# Mutating a minibinder against bacterial Endonuclease V

We begin with a 79-residue minibinder that lays its β-strands across the surface of bacterial Endonuclease V, a repair enzyme that cuts DNA near deaminated bases.

Here is the target: MILAIDVAYTDNSAQVAGVVFESWASSVVLNHYLITIKPIADYESGQFYKRELPCILTLLDLVKEPIDMIVIDGYVYLGAEQTAGLGQHLYVALVDKIPVIGVAKNEFRGTPKEFEILRGQSVKPLYVSAIGIELVQAKHNVQSMYGKYRIPELLKQVDRLSRTTQK

And here is the starting design: MKKRIRLEGEDYEVKLKRKDTNLVIFELYRKGSKEPAFNVYIVDGELFIIEAKSPEYILVILDSKEKEEIIEELMKLAQ

Folding the sequences together gives this model.
């Protein structure tokens, strides 16, 4: 199964959301997870992964489904030098080496053109990076996701979930 | 081998869960408990202590001196 994860930082807290779906073209969520971690400690610029990684690992401890692919909002590798991003750090942190696909909405400076995909009628690309799976396959998978617009619908859903005010 | 650390005025038993180059994970247990009270992450030298209570987790607030002392003690226990 596929797990998409997103983290939002609001009200001195981190909300970590996960949505589980069965196939890349799925239009429905099989299950979802939402946790809050607070208060959020300060972080240093340029080292954002240090804070977000424990948050993601905390969510992963709750996931009961057999996950064989993880999608994050961000990069596995950053820029022209392909330095380690959040996704690479996550992959290394996993006991079982589950492939990680990063889907970023904004360009990081120097991102290679081969990371770009176009969806729908958008002229603004998504930026796909991957570890544990070939880039060509990761791009194909994200390209095939349900939705008529730039951002896949299930990735929109996990983002909305991470921003939901808990009651 | 007994491994203990003091946190917020209470003692906990420490279990090393994982040690890699840039990530060390510990679990902290109350005496006699079968479940961890806290999960501890050291990510490239930065310390995060998270109360193990789903779904609303508490991040333990520590000043810089406390963080440095705890990191030093935990890393000694991890050898």
């Amino acid at each position: 199964m596929i797990l998409a994860i997103d983290v939002a930082y609001t009200d001195n807290s981190a909300q970590v959301a996960g949505v589980v779906f069965e196939s890349w073209a799925s239009s429905v969520v099989l299950n979802h997870y939402l946790i809050t971690i607070k208060p959020i400690a300060d972080y240093e610029s340029g080292q954002f992964y240090k804070r977000e990684l424990p948050c993601i690992l905390t969510l992963l401890d709750l996931v009961k489904e057999p996950i064989d692919m993880i999608v994050i909002d961000g990069y596995v590798y950053l820029g022209a030098e392909q330095t380690a991003g959040l996704g690479q750090h996550l992959y290394v942190a996993l006991v079982d080496k589950i492939p990680v696909i990063g889907v970023a909405k904004n360009e990081f400076r120097g991102t290679p053109k081969e990371f770009e995909i176009l969806r729908g009628q958008s002229v603004k690309p998504l930026y796909v990076s991957a570890i544990g799976i070939e880039l060509v396959q990761a791009k194909h998978n994200v390209q095939s996701m349900y939705g008529k617009y730039r951002i896949p619908e299930l990735l929109k859903q996990v983002d909305r979930l991470s921003r939901t005010t808990q009651k | 081998m007994k491994k203990r650390i003091r946190l917020e005025g209470e003692d906990y038993e420490v279990k090393l869960k994982r040690k890699d180059t840039n990530l060390v994970i510990f679990e902290l247990y109350r005496k006699g408990s079968k479940e961890p009270a806290f999960n501890v992450y050291i990510v490239d030298g930065e310390l995060f202590i998270i109360e193990a209570k789903s779904p609303e987790y508490i991040l333990v607030i520590l000043d810089s001196k406390e963080k440095e002392e705890i990191i030093e003690e935990l890393m000694k226990l991890a050898q």

Along one edge, the binder's Pro55, Tyr57 and Leu59 make backbone hydrogen bonds with Thr36 and Lys38 in a target strand. Beside them, the binder's Tyr41, Val43 and Phe48 cover a helical patch around the target's Pro54. Farther across, its Arg18 and Leu23 reach the target's Ala93, at the end of another helix.

All the structures and outcomes we discuss come from a structural model, so they are plausible predictions that no experiment has checked. Each round mutates the running best, initially this design, and is judged against it.

## Round 1: F48D

The mutation F48D gives a far poorer predicted binder. Phe48, on the binder's fifth strand, rests against the target's Lys50, Arg51 and Pro54. With aspartate there, the binder cannot be placed reliably. An acid might look attractive beside lysine and arginine, but this patch probably needs a nonpolar cover for the proline and those long hydrocarbon stems. We keep Phe48.

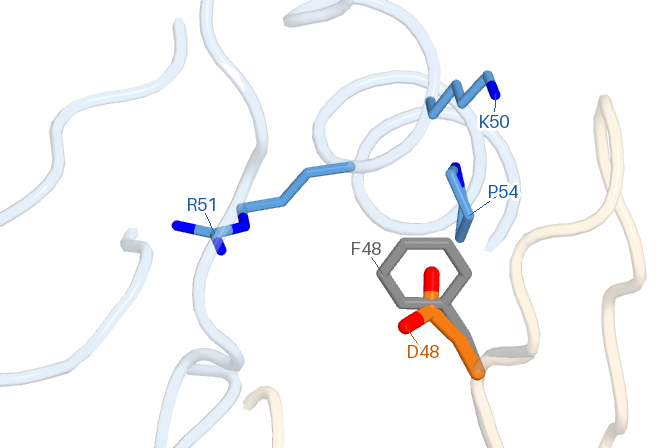
F48D beside the target's Lys50, Arg51 and Pro54, with the variant overlaid on the earlier pose, the old side chain gray, the new one orange and target residues blue. Dashes in these pictures mark polar contacts in a single prediction; some don't hold up in repeat predictions, and the text doesn't count them.

## Round 2: E46N

With E46N, on the same strand, the modelled interface deteriorates sharply. Glu46 only grazes the target's Lys50, yet the asparagine variant has no dependable binding position. Losing a negative charge near that lysine may matter, although so faint a contact hardly explains so large an effect. Glu46 stays.

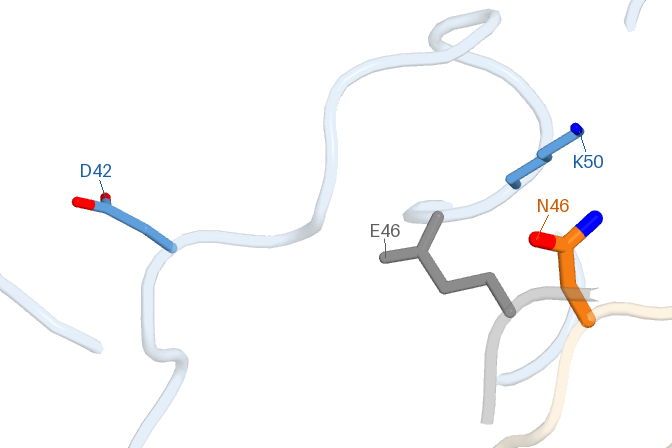
E46N, shown with the target's Asp42 and Lys50.

## Round 3: D44Y

D44Y is computed to be highly unfavorable. From a binder loop, Asp44 hydrogen-bonds to the target's Tyr49 and nestles against both it and Lys50. After the mutation, the arrangement of the complex is uncertain. A small acid plausibly suits this spot beside a lysine better than a bulky, neutral ring. The starting design remains the running best.

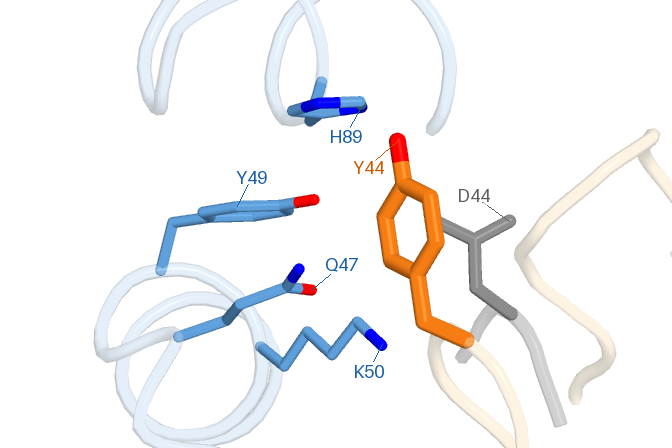
D44Y among the target's Gln47, Tyr49, Lys50 and His89.

## Round 4: E56I

E56I is predicted to strengthen binding. On the binder's sixth strand, Glu56 brushes the target's Thr36 and Gln166. Isoleucine brushes those and Lys38, while the binder's Arg18 stops leaning on the target's Ala93. These contacts explain little. One possibility is that isoleucine, whose branched shape favors strands, steadies the edge that pairs with the target. We carry E56I forward.

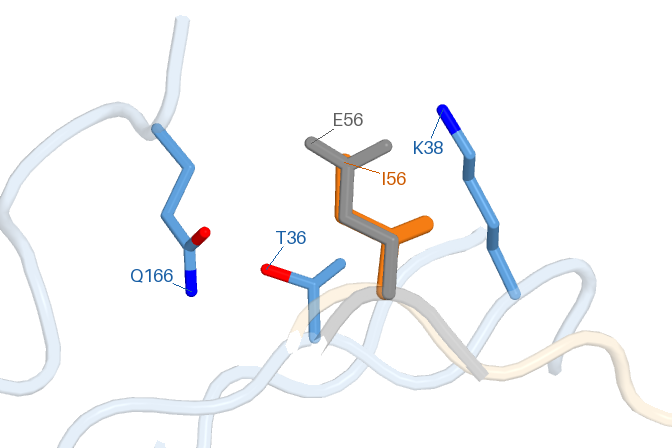
E56I near the target's Thr36, Lys38 and Gln166.

## Round 5: P55F

P55F is predicted to be very harmful. Pro55 sits in the loop leading into that sixth strand, where its backbone accepts a hydrogen bond from the target's Thr36. The phenylalanine variant yields no trustworthy placement. Proline's rigid ring may hold the loop in a shape suited to strand pairing, and we retain it.

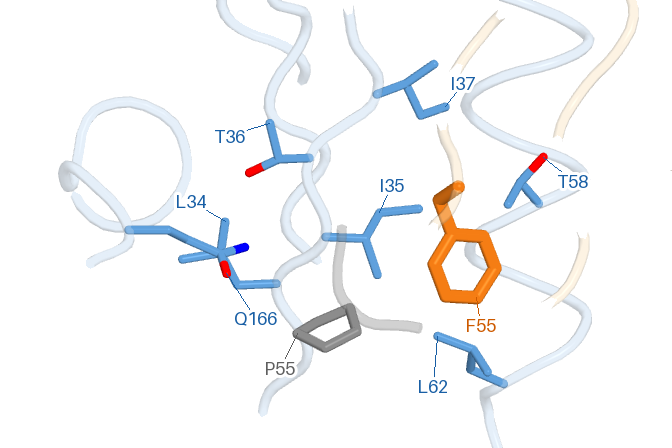
P55F, with the variant overlaid on the earlier pose, near target residues including Ile35, Thr36, Thr58 and Leu62.

## Round 6: K17R

The modelled interface deteriorates badly with K17R. Lys17, on the binder's second strand, forms a salt bridge with the target's Asp61. Arginine keeps the positive charge, yet it is no longer clear how the binder docks. Perhaps its broader, flat tip fits less well, but we have no reliable contacts to confirm that. Lys17 stays.

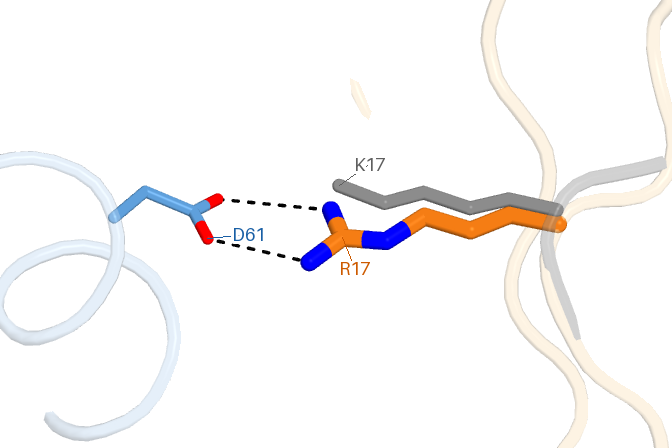
K17R and the target's Asp61.

## Round 7: F48K and I61N

Together, F48K and I61N are predicted to weaken binding greatly. The binder loses the ring that covers the target's Lys50, Arg51 and Pro54, along with a loop isoleucine that meets the target's Pro39, and no convincing complex emerges. Both mutations put polar groups at nonpolar contacts, and the first echoes round 1, but we cannot divide the blame. Neither is kept.

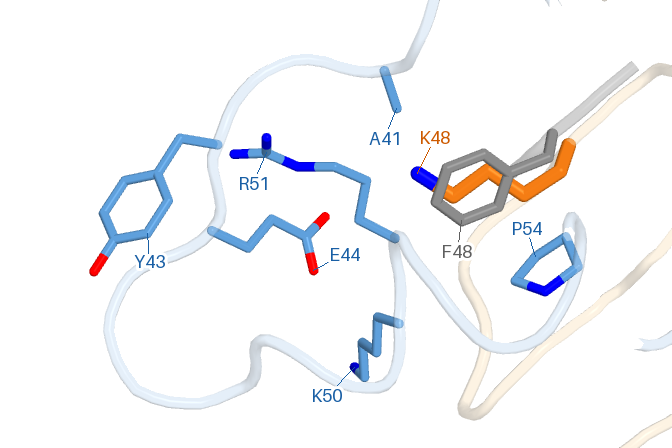
F48K, with nearby target residues including Lys50, Arg51 and Pro54.

## Round 8: R18H

R18H makes a poorer predicted binder. In the running best, Arg18 on the second strand lies against the target's Val95, close to the like charge of Lys97. Histidine keeps the Val95 contact and avoids that repulsion. Elsewhere, however, the binder's Lys17 loses its salt bridge, and its Phe48 and Ser54 lose contact with the target's Arg51 and Leu62, respectively. Although the binder's Tyr57 picks up Leu62, the scattered losses seem to outweigh the gains. We keep Arg18.

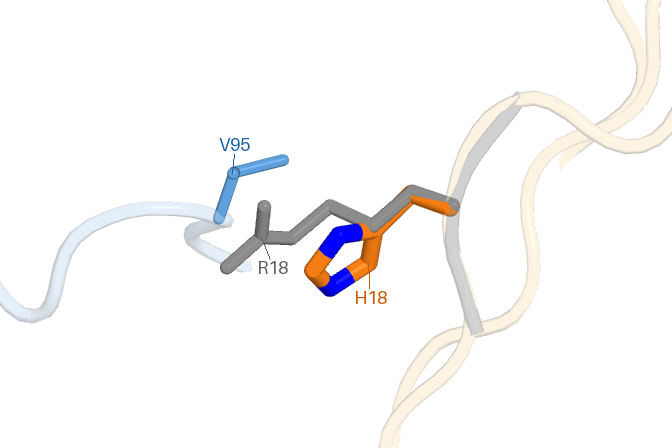
R18H beside the target's Val95, with the old binder overlaid on the new pose.

## Round 9: D20K

With D20K, the modelled interface improves. Asp20, also on the binder's second strand, only skims the target's Val92. Lysine lies against Ala93 and donates a hydrogen bond to the backbone of Leu94. Its longer reach apparently repays the cost of bringing a positive charge near the target's Lys97. D20K joins E56I in the running best.

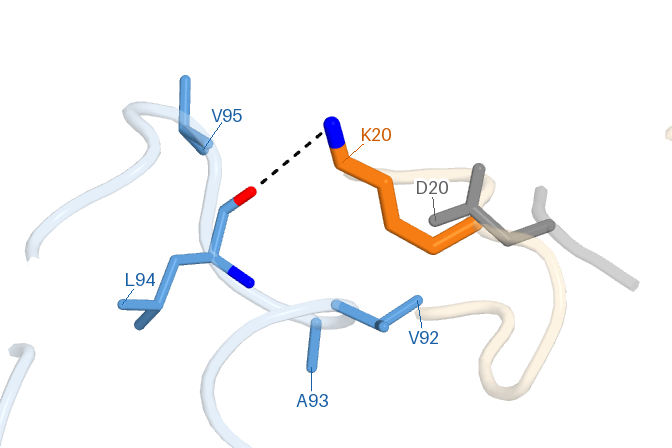
D20K alongside the target's Val92, Ala93, Leu94 and Val95.

## Round 10: P55F

On this new background, P55F is computed to be strongly unfavorable. The backbone hydrogen bond to the target's Thr36 disappears, and phenylalanine finds no lasting contact in exchange. The binder's Asn22 gains a hydrogen bond to the target's His89, seemingly too little to compensate. This fits the idea that proline shapes the loop, and Pro55 remains.

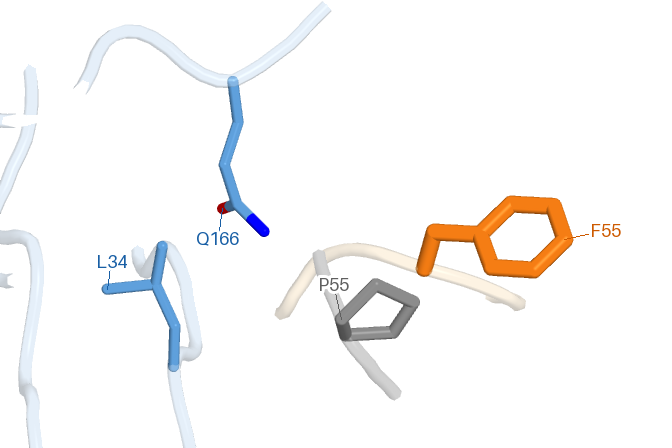
P55F with the target's Leu34 and Gln166.

## Round 11: Y57S

Y57S is predicted to weaken binding. Tyr57, on the binder's sixth strand, does double duty: its backbone pairs with the target's Thr36 and Lys38, while its side chain lies over Ile35, Ile37 and Thr58. Serine preserves the pairing but gives up that cover. New contacts from the binder's Ile50 to the target's Pro54, and from its Pro55 to the target's Gln166, do not make up the difference. The ring therefore seems to contribute in its own right, and we retain Tyr57.

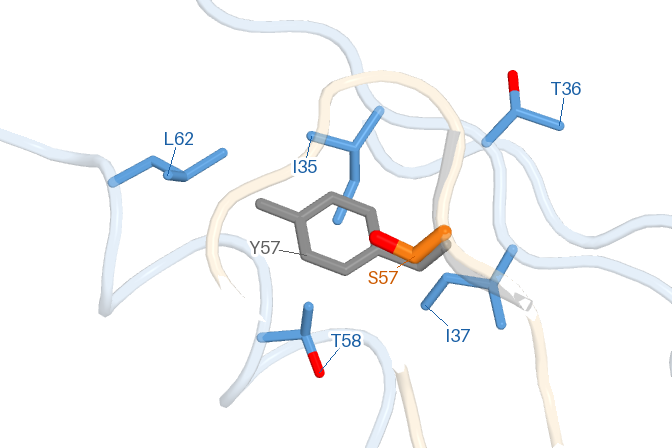
Y57S facing the target's Ile35, Thr36, Ile37, Thr58 and Leu62.

## Round 12: L23I and V43I

The design carrying L23I and V43I is a better predicted binder. On the third strand, Ile23 meets the target's Ala93 just as leucine does. On the fourth, Ile43 keeps valine's contacts with the target's Lys50 and Pro54 and trades Tyr49 for Leu53. Meanwhile, the binder's Leu59 lets go of the target's Ile40. The extra carbon at position 43 may fill the helical patch more snugly, but neither mutation is tested alone. Both go forward.

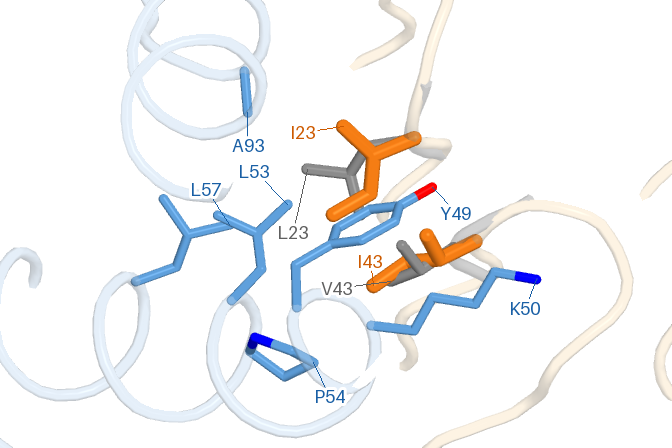
V43I and L23I, with target residues including Lys50, Leu53, Pro54 and Ala93.

## Round 13: P55F

Made in the updated running best, P55F gives a much poorer predicted binder. Here phenylalanine settles against the target's Ile35, Thr58 and Leu62, and other contacts appear, including a salt bridge from the binder's Glu46 to the target's Lys50. But proline's hydrogen bond to Thr36 and its contact with Gln166 vanish. The binder's Ser54, Ile56 and Tyr57 also part from the target's Leu62, Gln166 and Ile35, respectively. The new ring appears to displace its neighbors while fraying the strand pairing. Pro55 stays.

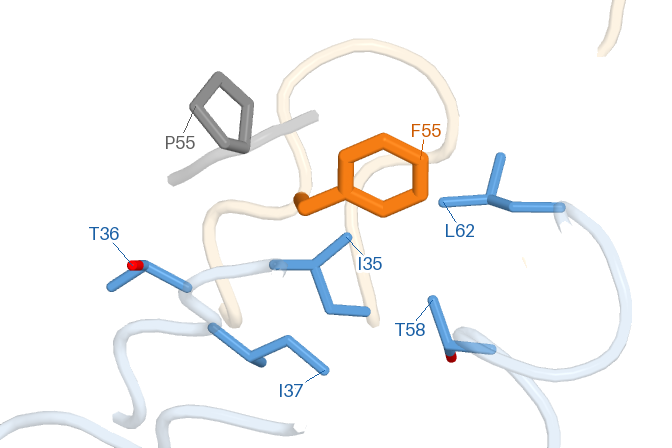
P55F near the target's Ile35, Thr36, Ile37, Thr58 and Leu62, with the old binder overlaid on the new pose.

## Round 14: R18H and Y57M

Combining R18H with Y57M is predicted to be very harmful. His18 keeps arginine's contacts with the target's Ala93 and Val95 and adds a hydrogen bond to the backbone of Val92. Met57 keeps tyrosine's contacts and adds the target's Leu62. Among other shifts, the binder's Lys20 and Asn22 lose their hydrogen bonds to the target backbone at Leu94 and His89.

This mixture does not readily explain so large a decline. R18H alone is unfavorable in round 8, so it may contribute here, but methionine's share is unknown. We keep neither.

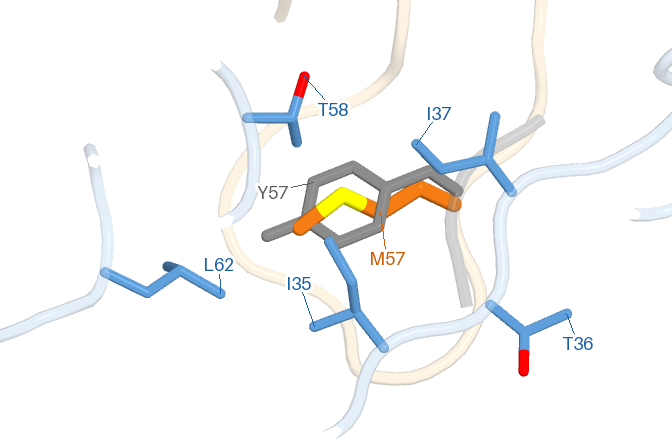
Y57M beside the target's Ile35, Thr36, Ile37, Thr58 and Leu62.

## Round 15: K17E

K17E is predicted to weaken binding severely. The salt bridge to the target's Asp61 is gone, and glutamate makes no persistent contact. Nearby contacts rearrange too, with the binder's Lys20 and Asn22 slipping off the target's Ala93 and Val92. Repulsion between the acids is a likely factor. Since arginine also fares badly here, the position seems to depend on lysine's shape as well as its charge. The running best is unchanged.

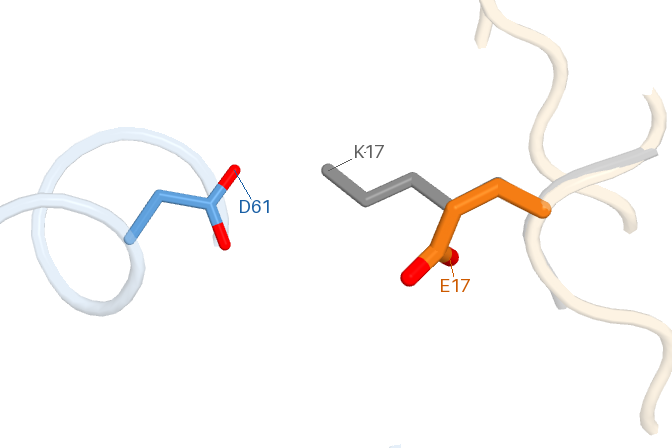
K17E and the target's Asp61.

## The design with D20K, L23I, V43I and E56I

Our overall best carries these four mutations. It is a far better predicted binder than the starting design, and its interface is modelled with confidence.

Its sequence is: MKKRIRLEGEDYEVKLKRKKTNIVIFELYRKGSKEPAFNVYIIDGELFIIEAKSPIYILVILDSKEKEEIIEELMKLAQ

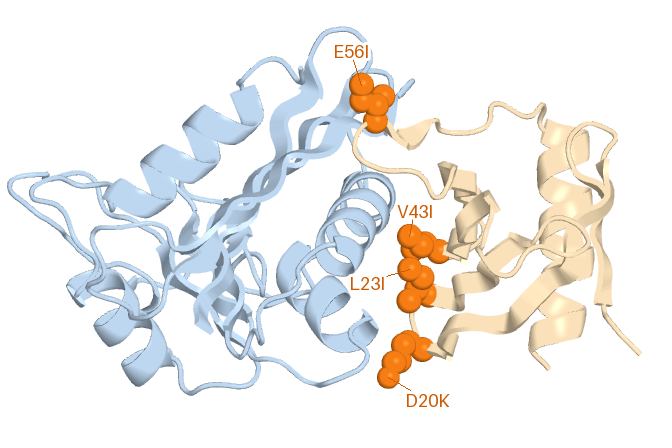
The whole final complex, with the target pale blue, the binder pale orange and the side chains changed by D20K, L23I, V43I and E56I as orange spheres.

So what does this target want? Along its strand at Thr36 and Lys38, the predictions favor a binder edge that pairs backbone to backbone, with proline at 55, a strand-friendly isoleucine at 56 and tyrosine at 57 to cover the target's isoleucines. Over the helical patch, they favor phenylalanine at binder position 48, with acids at 44 and 46 near the target's Lys50. Isoleucines at binder positions 43 and 23 are favored as a pair. On the binder's second strand, they favor lysine at 17 for the target's Asp61, and long hydrogen-bond donors, Arg18 and Lys20, for the target backbone around Ala93 and Leu94.

The predictions argue against charge at binder position 48, bulky rings at 44 or 55, asparagine at 46, histidine at 18 and a small polar side chain at 57. They also argue against replacing Lys17, whether by reversing its charge or by exchanging it for arginine.